Designing a minibinder against Saccharolobus solfataricus thymidylate kinase

The site on probable thymidylate kinase 1 from Saccharolobus solfataricus posed a problem of mixed chemistry. Hydrophobic side chains lay among glutamates, lysines and polar loops, so a binder had to cover greasy surface without burying charges unpaired.

The target sequence: MQKLIAIEGIDGSGKTTLANLLKEHLESKMKLNVIVTREPFSEDIIKLIEKIGWNDPILLVLLFAADREIHVNWLSKIKDADLIILDRYYFSSIAYQGALGVDEQWIKMVNSYFPKPDMVILLDLPIEVAISRIKNDKFNFEEKIKSLAKVREKYLKLAKEYNFYVVDASKDKNEVLEQAIKIIQKNLF

The starting design, a helical minibinder of 92 residues: MEEKAKRLAEKMTSSEMLTFFRFAVALYYYEKGQISDEETEEVLEELRAFYNDVLGVDDFSGMSNDELKDLSRRVKAYILYGDEAPAYLARQ

Co-folded model of the target and the binder:
């Protein structure tokens, strides 16, 4: 039976690194067929967002949901994976667009048709650590750190609401990996 | 302590906020036992000088390490949450 996990967290939390390390470990040590994929998925949707701009949070909810339908349809054609690991899922919309003031119940309803993951792992860390991992070339630092703090608060509320497995992502990547493996082995398989 | 933290957060430039978060990272890892006591003392001395420079005063040279750590926790809250910092700090 195919299992679906989502890895969630703010920018700088190490989601992609963990997803790839989990794939390597589970394939080599447990002989599982593991697919790693990420959202946003569609290059066309990403390009449209870049063209229109990032200033309309309601539009962002709708465009990410459209992207997600394309992604989920692609996932439905996978027949031989034991585990699918999503680098971000619809909880990212709830956290990010919710932090921008979009009604959370509306975001949940827009995304209500998509499959529920069997498990969500939240990579949580202090804002100062997350920011130290992001290359800070050309962003409004003050607005970015305040935005990330709001998103983190939203993720922590979602973790309580949906029973996410919260992992301390300020630790070394191998420690994060070991904790995630234990969580998956104990609770998914 | 609250007034000093609020004023520091309000006075910092964007460049100074970046510098402050480098100190905040060091203090976070000190609390986790991941940097030495010698490294921590160096960070705190630099942080006193930094705070004095931000406000153009000499109010922080005599501040104890515990007071400085508490101040820094509060400065971080005001940077992140503005007027909601007191509510955030009360939940911690």
């Amino acid at each position: 039976m195919q299992k679906l996990i989502a890895i969630e967290g703010i920018d700088g939390s190490g989601k992609t690194t963990l997803a790839n390390l989990l794939k390597e470990h589970l394939e080599s040590k447990m002989k599982l067929n593991v697919i790693v994929t990420r959202e946003p998925f569609s290059e066309d949707i990403i390009k449209l967002i870049e063209k229109i701009g990032w200033n309309d949070p309601i539009l962002l909810v709708l465009l990410f949901a459209a992207d997600r339908e394309i992604h989920v349809n692609w996932l439905s054609k996978i027949k031989d994976a034991d585990l699918i690991i999503l680098d971000r899922y619809y909880f990212s919309s709830i956290a990010y667009q919710g932090a921008l003031g979009v009604d959370e119940q509306w975001i949940k309803m827009v995304n209500s048709y998509f499959p529920k993951p069997d498990m969500v792992i939240l990579l949580d860390l202090p804002i100062e650590v997350a920011i130290s991992r992001i290359k800070n070339d050309k962003f409004n630092f003050e607005e970015k750190i305040k935005s990330l703090a709001k998103v983190r608060e939203k993720y922590l509320k979602l973790a309580k609401e949906y029973n996410f497995y919260v992992v301390d992502a300020s630790k070394d990547k191998n420690e994060v990996l070991e904790q995630a493996i234990k969580i998956i082995q104990k609770n998914l398989f | 302590m609250e007034e000093k933290a609020k004023r520091l957060a309000e006075k910092m430039t964007s460049s100074e906020m970046l510098t402050f978060f480098r100190f905040a990272v060091a203090l976070y890892y000190y609390e986790k036992g991941q940097i030495s006591d010698e490294e921590t003392e160096e960070v705190l001395e630099e942080l006193r000088a930094f705070y004095n420079d931000v406000l153009g005063v000499d109010d922080f040279s005599g501040m104890s390490n515990d007071e400085l750590k508490d101040l820094s926790r509060r400065v971080k809250a005001y940077i992140l949450y503005g007027d909601e910092a007191p509510a955030y700090l009360a939940r911690q």

Every judgment of binding here came from computed assessments of predicted structures, with nothing measured. Each mutant was made from, and compared with, the current lead, meaning the best design up to that point. All edits were in the binder, and residues numbered above 92 belong to the target.

1. Mutant K32I+I79N had lower predicted affinity than the starting design. Lys32, on helix 2, had formed a salt bridge with target Asp168, while Ile79, on helix 4, had only grazed Ile145 and Lys146. The mutant could not be placed reliably on the target. Losing the charge pair was a plausible cause, but the edits were not tested separately.

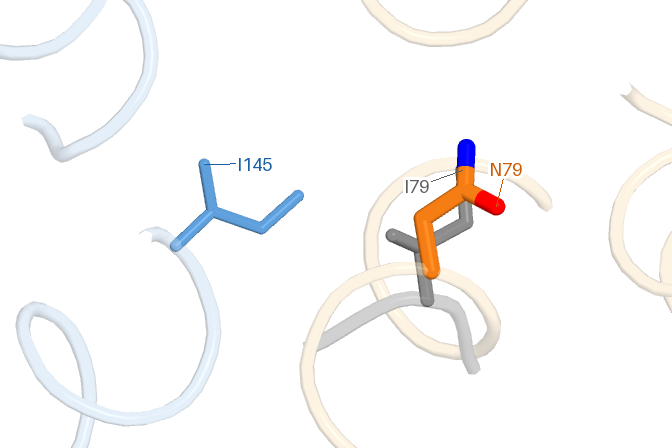
The I79N edit near target Ile145, with the old side chain gray, the new one orange and the target residue blue. Dashes in these pictures mark polar contacts in a single prediction; a bond that most other predictions lack is treated as absent in the text.

2. F21W+A24F was predicted to weaken binding. On helix 2, Phe21 had rested against target Glu128, Phe141 and Ile145, and Ala24 against Glu128. Both side chains grew, and no dependable bound arrangement emerged, suggesting that this face had little spare room.

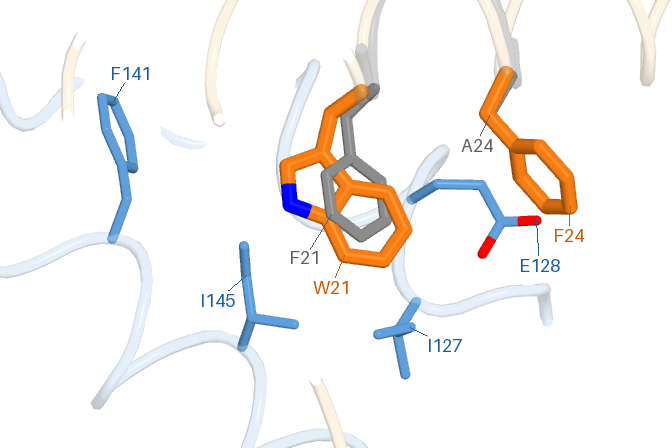
F21W+A24F with target Ile127, Glu128, Phe141 and Ile145.

3. For A24I, the predicted effect was negative. The methyl group that had met target Glu128 became a bulkier, branched side chain, and the binder's placement became uncertain. This single edit pointed more directly to a size limit at position 24.

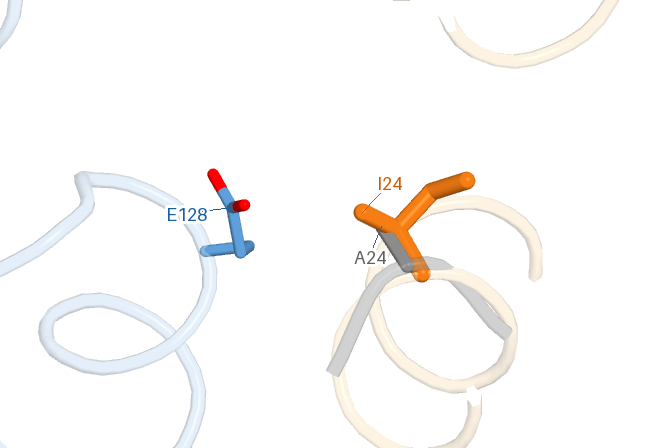
A24I beside target Glu128.

4. V25A was predicted to strengthen binding greatly, and this mutant became the current lead. Val25, on helix 2, had touched target Glu128, whereas Ala25 lay against Val129. Binder Phe21 gained packing with Ile131 and Tyr29 with Ser170, although Tyr81 lost its contact with Ala149. Alanine, smaller and more favorable to helices than valine, probably let helix 2 settle more snugly.

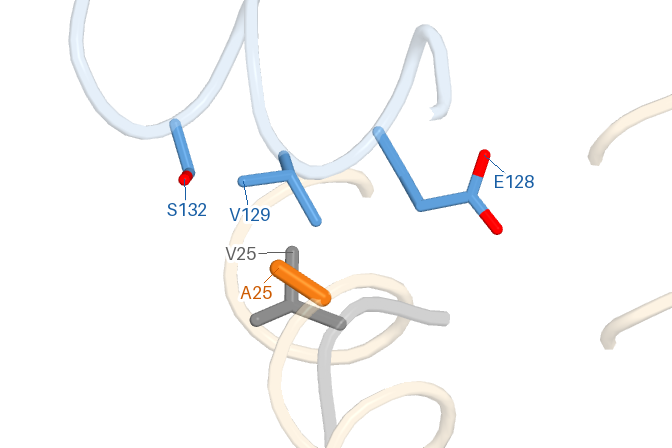
V25A with target Glu128, Val129 and Ser132.

5. K32T+Q34E was predicted to be helpful, and both edits were carried forward. In the current lead, neither Lys32 nor the loop residue Gln34 had held a lasting contact with the target. Thr32 made none either, but Glu34 formed a salt bridge with target Lys171. That charge pair was a likely contributor, though neither edit was tried alone.

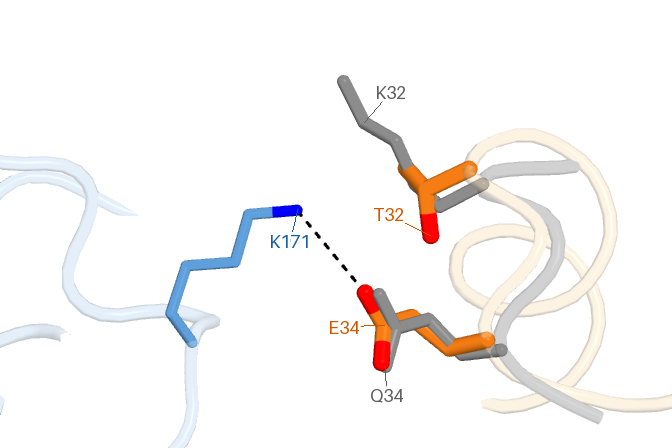
K32T+Q34E with target Lys171.

6. Predicted affinity was lower for F21M+L80F. Met21 kept the contacts with target Glu128 and Ile131 but lost Ile145. On helix 4, Phe80 reached Ile145 and Ala149 as well as Ile127, which Leu80 had touched. Meanwhile, binder Ser14 parted from Phe141 and Arg22 from Ser132, so extra packing on one helix may have come at the other's expense.

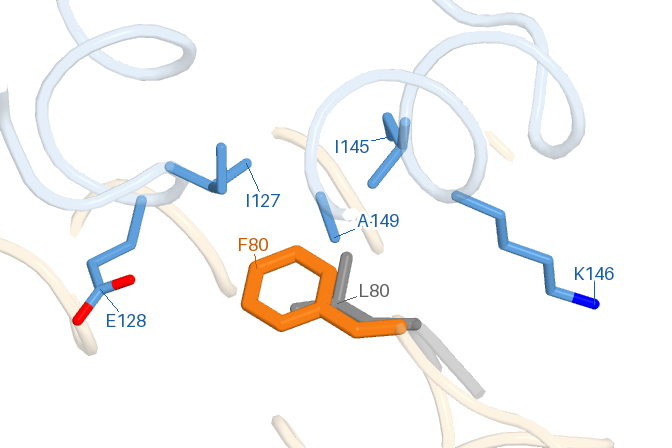
L80F among target Ile127, Glu128, Ile145, Lys146 and Ala149.

7. F21L+Y28S was predicted to be very harmful. Phe21 had covered target Glu128, Ile131 and Ile145, and Tyr28, further along helix 2, had covered Pro126, Val129 and Ser170. With both rings gone, no trustworthy complex was obtained, perhaps because too much packing surface had been removed.

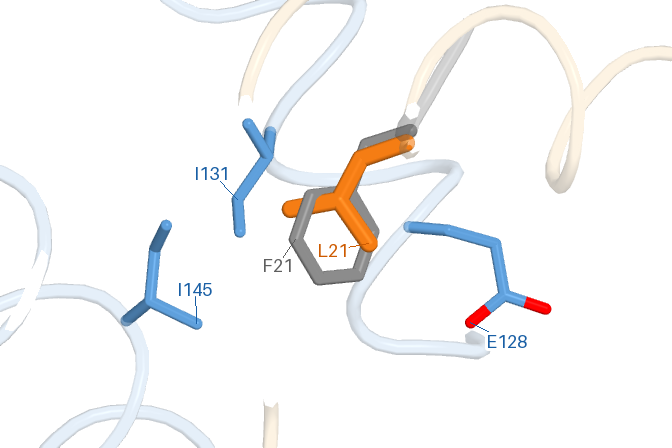
F21L with target Glu128, Ile131 and Ile145.

8. R22V had a strongly negative predicted effect. Arg22, on helix 2, had leaned on target Ser132, and the mutant had no well-defined position on the target. So modest a contact hardly explained so large a loss. Valine's short reach, lack of polarity and weak helix preference may all have mattered.

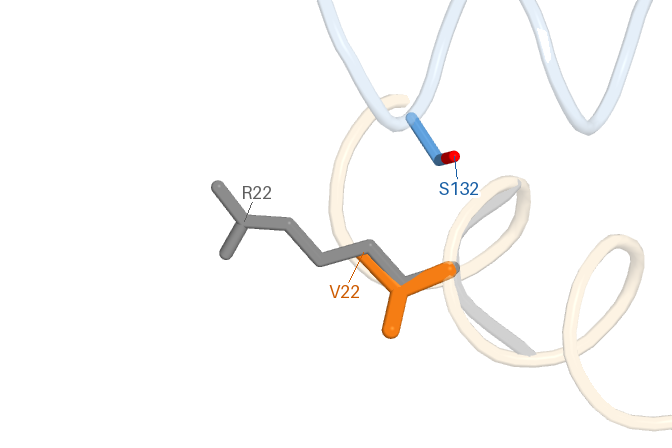
R22V near target Ser132, with the mutant overlaid on the earlier design's pose.

9. S15D+R22K gave higher predicted affinity and became the current lead. Ser15, early in helix 2, had only brushed target Asn136, whereas Asp15 hydrogen-bonded to it and formed a salt bridge with Lys138. Lys22 kept the packing against Ser132 and added a hydrogen bond to its backbone, and binder Ser14 gained a hydrogen bond to Asn136. Together, the edits appeared to anchor the binder to this polar stretch of the target.

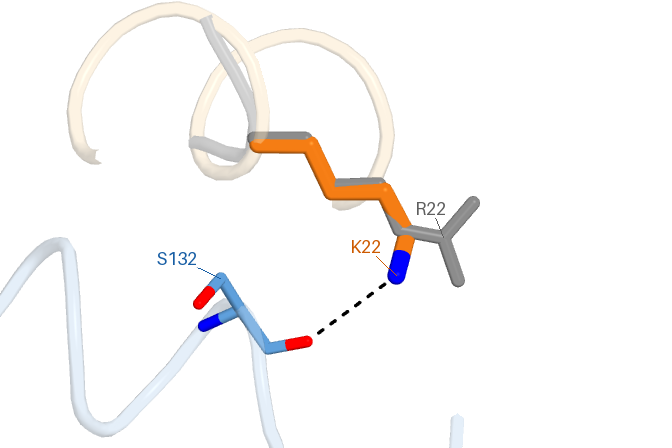
R22K beside target Ser132.

10. M17L+K76Y was predicted to weaken binding sharply. On helix 2, Met17 had touched target Glu142, while Leu17 met Phe141 and Ile145 instead. On helix 4, Tyr76 packed against Glu128 and hydrogen-bonded to it, but could not reproduce the salt bridge of Lys76. Binder Tyr28 gained a hydrogen bond to Asp168, yet those from Ser14, Asp15 and Lys22 disappeared. The lost charge pair, the loosened polar anchor or both could have been responsible.

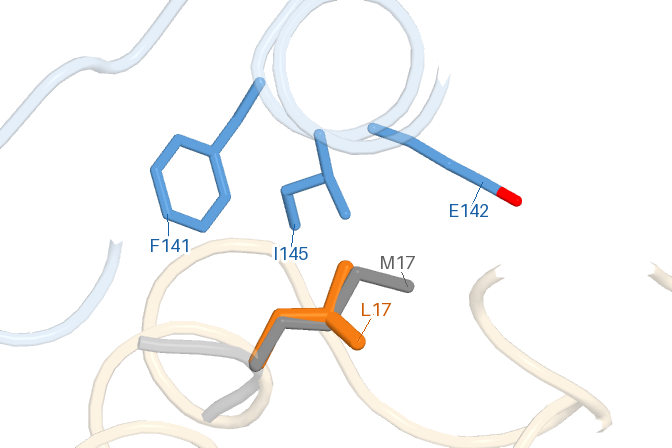
M17L with target Phe141, Glu142 and Ile145.

11. Mutant A25G+E34F had much lower predicted affinity. Ala25 had sat against target Val129, but Gly25 scarcely reached it or Glu128. Phe34 gave up the salt bridge with Lys171 and found no stable partner, and binder Ser14 and Asp15 lost their hydrogen bonds to Asn136. Glycine may also have destabilized the helix, though its share of the loss was unknown.

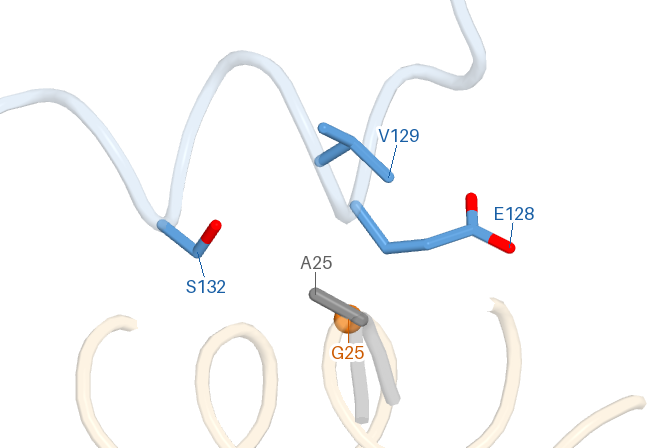
A25G with target Glu128, Val129 and Ser132.

12. A25E was predicted to be harmful. Glu25 kept alanine's contact with target Val129, added Glu128 and Ser132, and hydrogen-bonded to that serine, while binder Tyr28 gained a hydrogen bond to Asp168. However, Tyr29 lost its hold on Val129 and the Ser170 backbone, and Ser14 its bond to Asn136. Like valine, glutamate seemed too large for the helix to seat well.

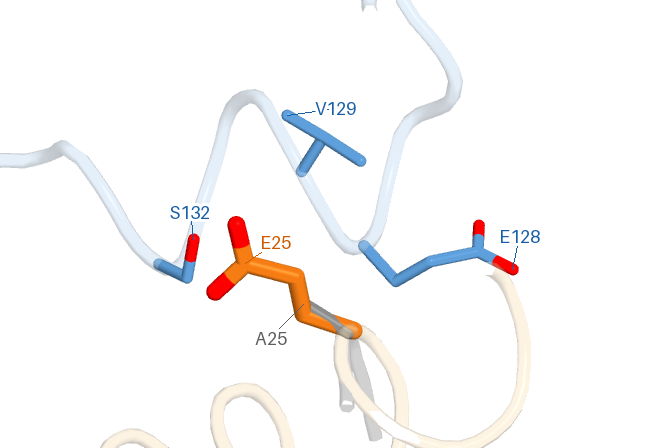
A25E with target Glu128, Val129 and Ser132.

13. The predicted effect of K22E was negative. Lys22 had donated a hydrogen bond to the backbone of target Ser132, which a carboxylate cannot do, and Glu22 made no persistent contact. Binder Ser14 and Asp15 also lost their bonds to Asn136. New contacts from Met17 to Phe141, Ala25 to Glu128 and Tyr28 to Ser170 apparently did not compensate.

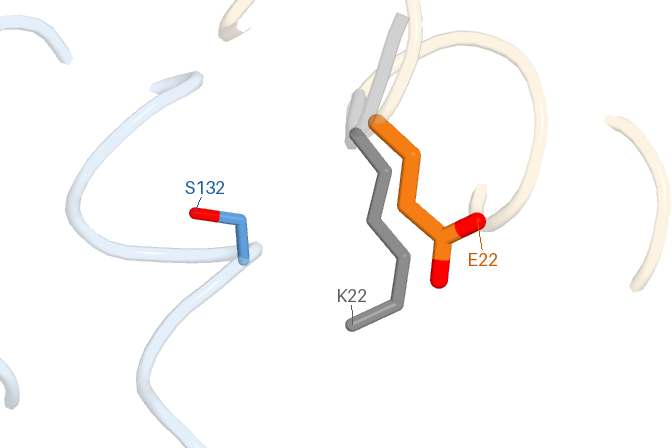
K22E beside target Ser132.

14. Y28Q was predicted to weaken binding substantially. Tyr28 had spanned target Pro126 and Val129, whereas Gln28 touched only Pro126, and the salt bridge from binder Glu34 to Lys171 was lost as well. A broad ring probably suited this hydrophobic patch better than a flexible amide, in keeping with the earlier mutant carrying Y28S.

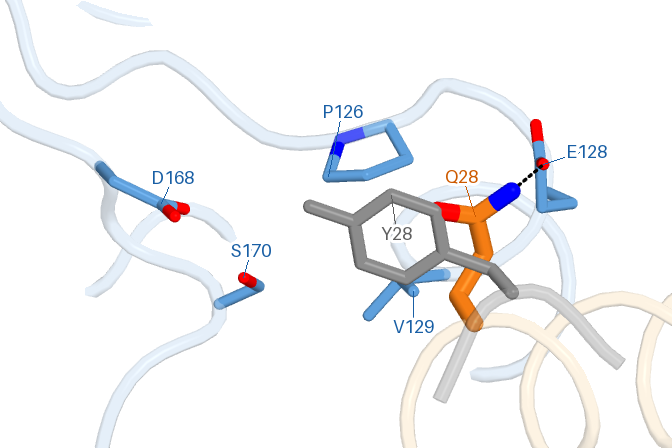
Y28Q with target Pro126, Glu128, Val129, Asp168 and Ser170.

15. For D15Y+L80K, predicted affinity was far lower. Asp15 had engaged target Asn136 and Lys138, and Leu80 had nestled among Ile127, Ile145 and Ala149. The mutant could not be positioned with confidence. Removing a salt bridge and putting a charge against a nonpolar patch were both plausible causes.

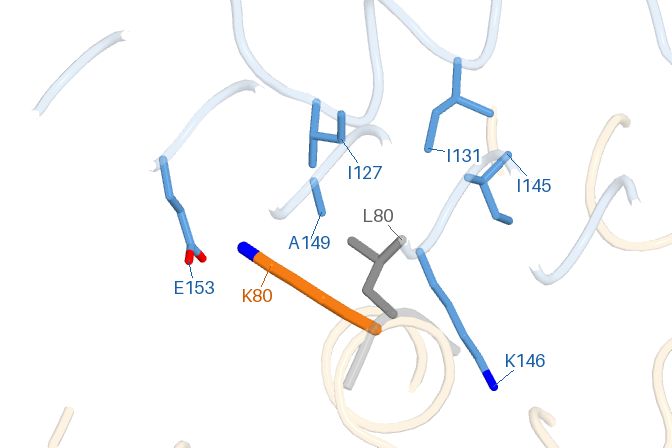
L80K overlaid on the earlier design's pose, with target Ile127, Ile131, Ile145, Lys146, Ala149 and Glu153.

16. F21L+K22R was predicted to weaken binding. Leu21 kept phenylalanine's contacts with target Glu128 and Ile131 and added Phe141 and Ile145, and binder Met17, Ala25 and Lys76 also gained packing. But Arg22 lost lysine's grip on Ser132, Ser14 and Asp15 lost their bonds to Asn136, and Leu80 left Ile145. The added packing seemingly counted for less than these losses.

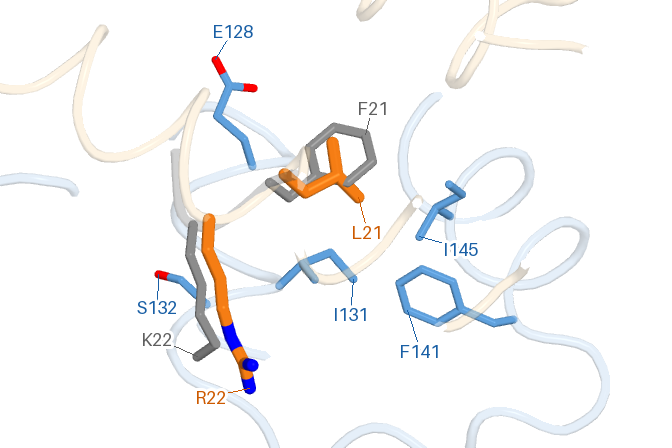
F21L+K22R with target Glu128, Ile131, Ser132, Phe141 and Ile145.

The best design overall was mutant 9, which carried S15D+R22K+V25A+K32T+Q34E. Its predicted affinity was far higher than that of the starting design, and its interface was modelled with confidence.

The final sequence: MEEKAKRLAEKMTSDEMLTFFKFAAALYYYETGEISDEETEEVLEELRAFYNDVLGVDDFSGMSNDELKDLSRRVKAYILYGDEAPAYLARQ

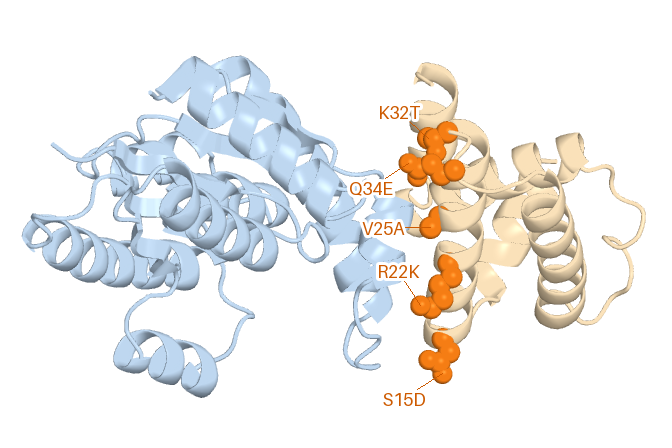
The final complex, with the target pale blue, the binder pale orange and the side chains that differ from the start as orange spheres.

Against this target, the predictions favored a helix 2 with small residues at its center and aromatic rings on either side. Alanine suited binder positions 24 and 25, facing target Glu128 and Val129, and Tyr28 suited the patch at Pro126 and Val129. Phe21 and Leu80 supplied further hydrophobic packing, although they were only ever changed alongside other residues, as was Met17. Leu18, Tyr29 and Tyr81 also made contacts but were never varied.

Around that core, the predictions favored matched polar partners: binder Ser14 and Asp15 at target Asn136, Asp15 at Lys138, Lys22 at the Ser132 backbone, Glu34 at Lys171 and Lys76 at Glu128. Single edits argued against larger side chains at 24 or 25, valine or glutamate at 22, and loss of the ring at 28. Paired edits cautioned, less firmly, against glycine at 25, a charge at 80 and removal of the salt bridges. Extra local contacts were no predicted advantage when they came with the loss of contacts along the rest of helix 2.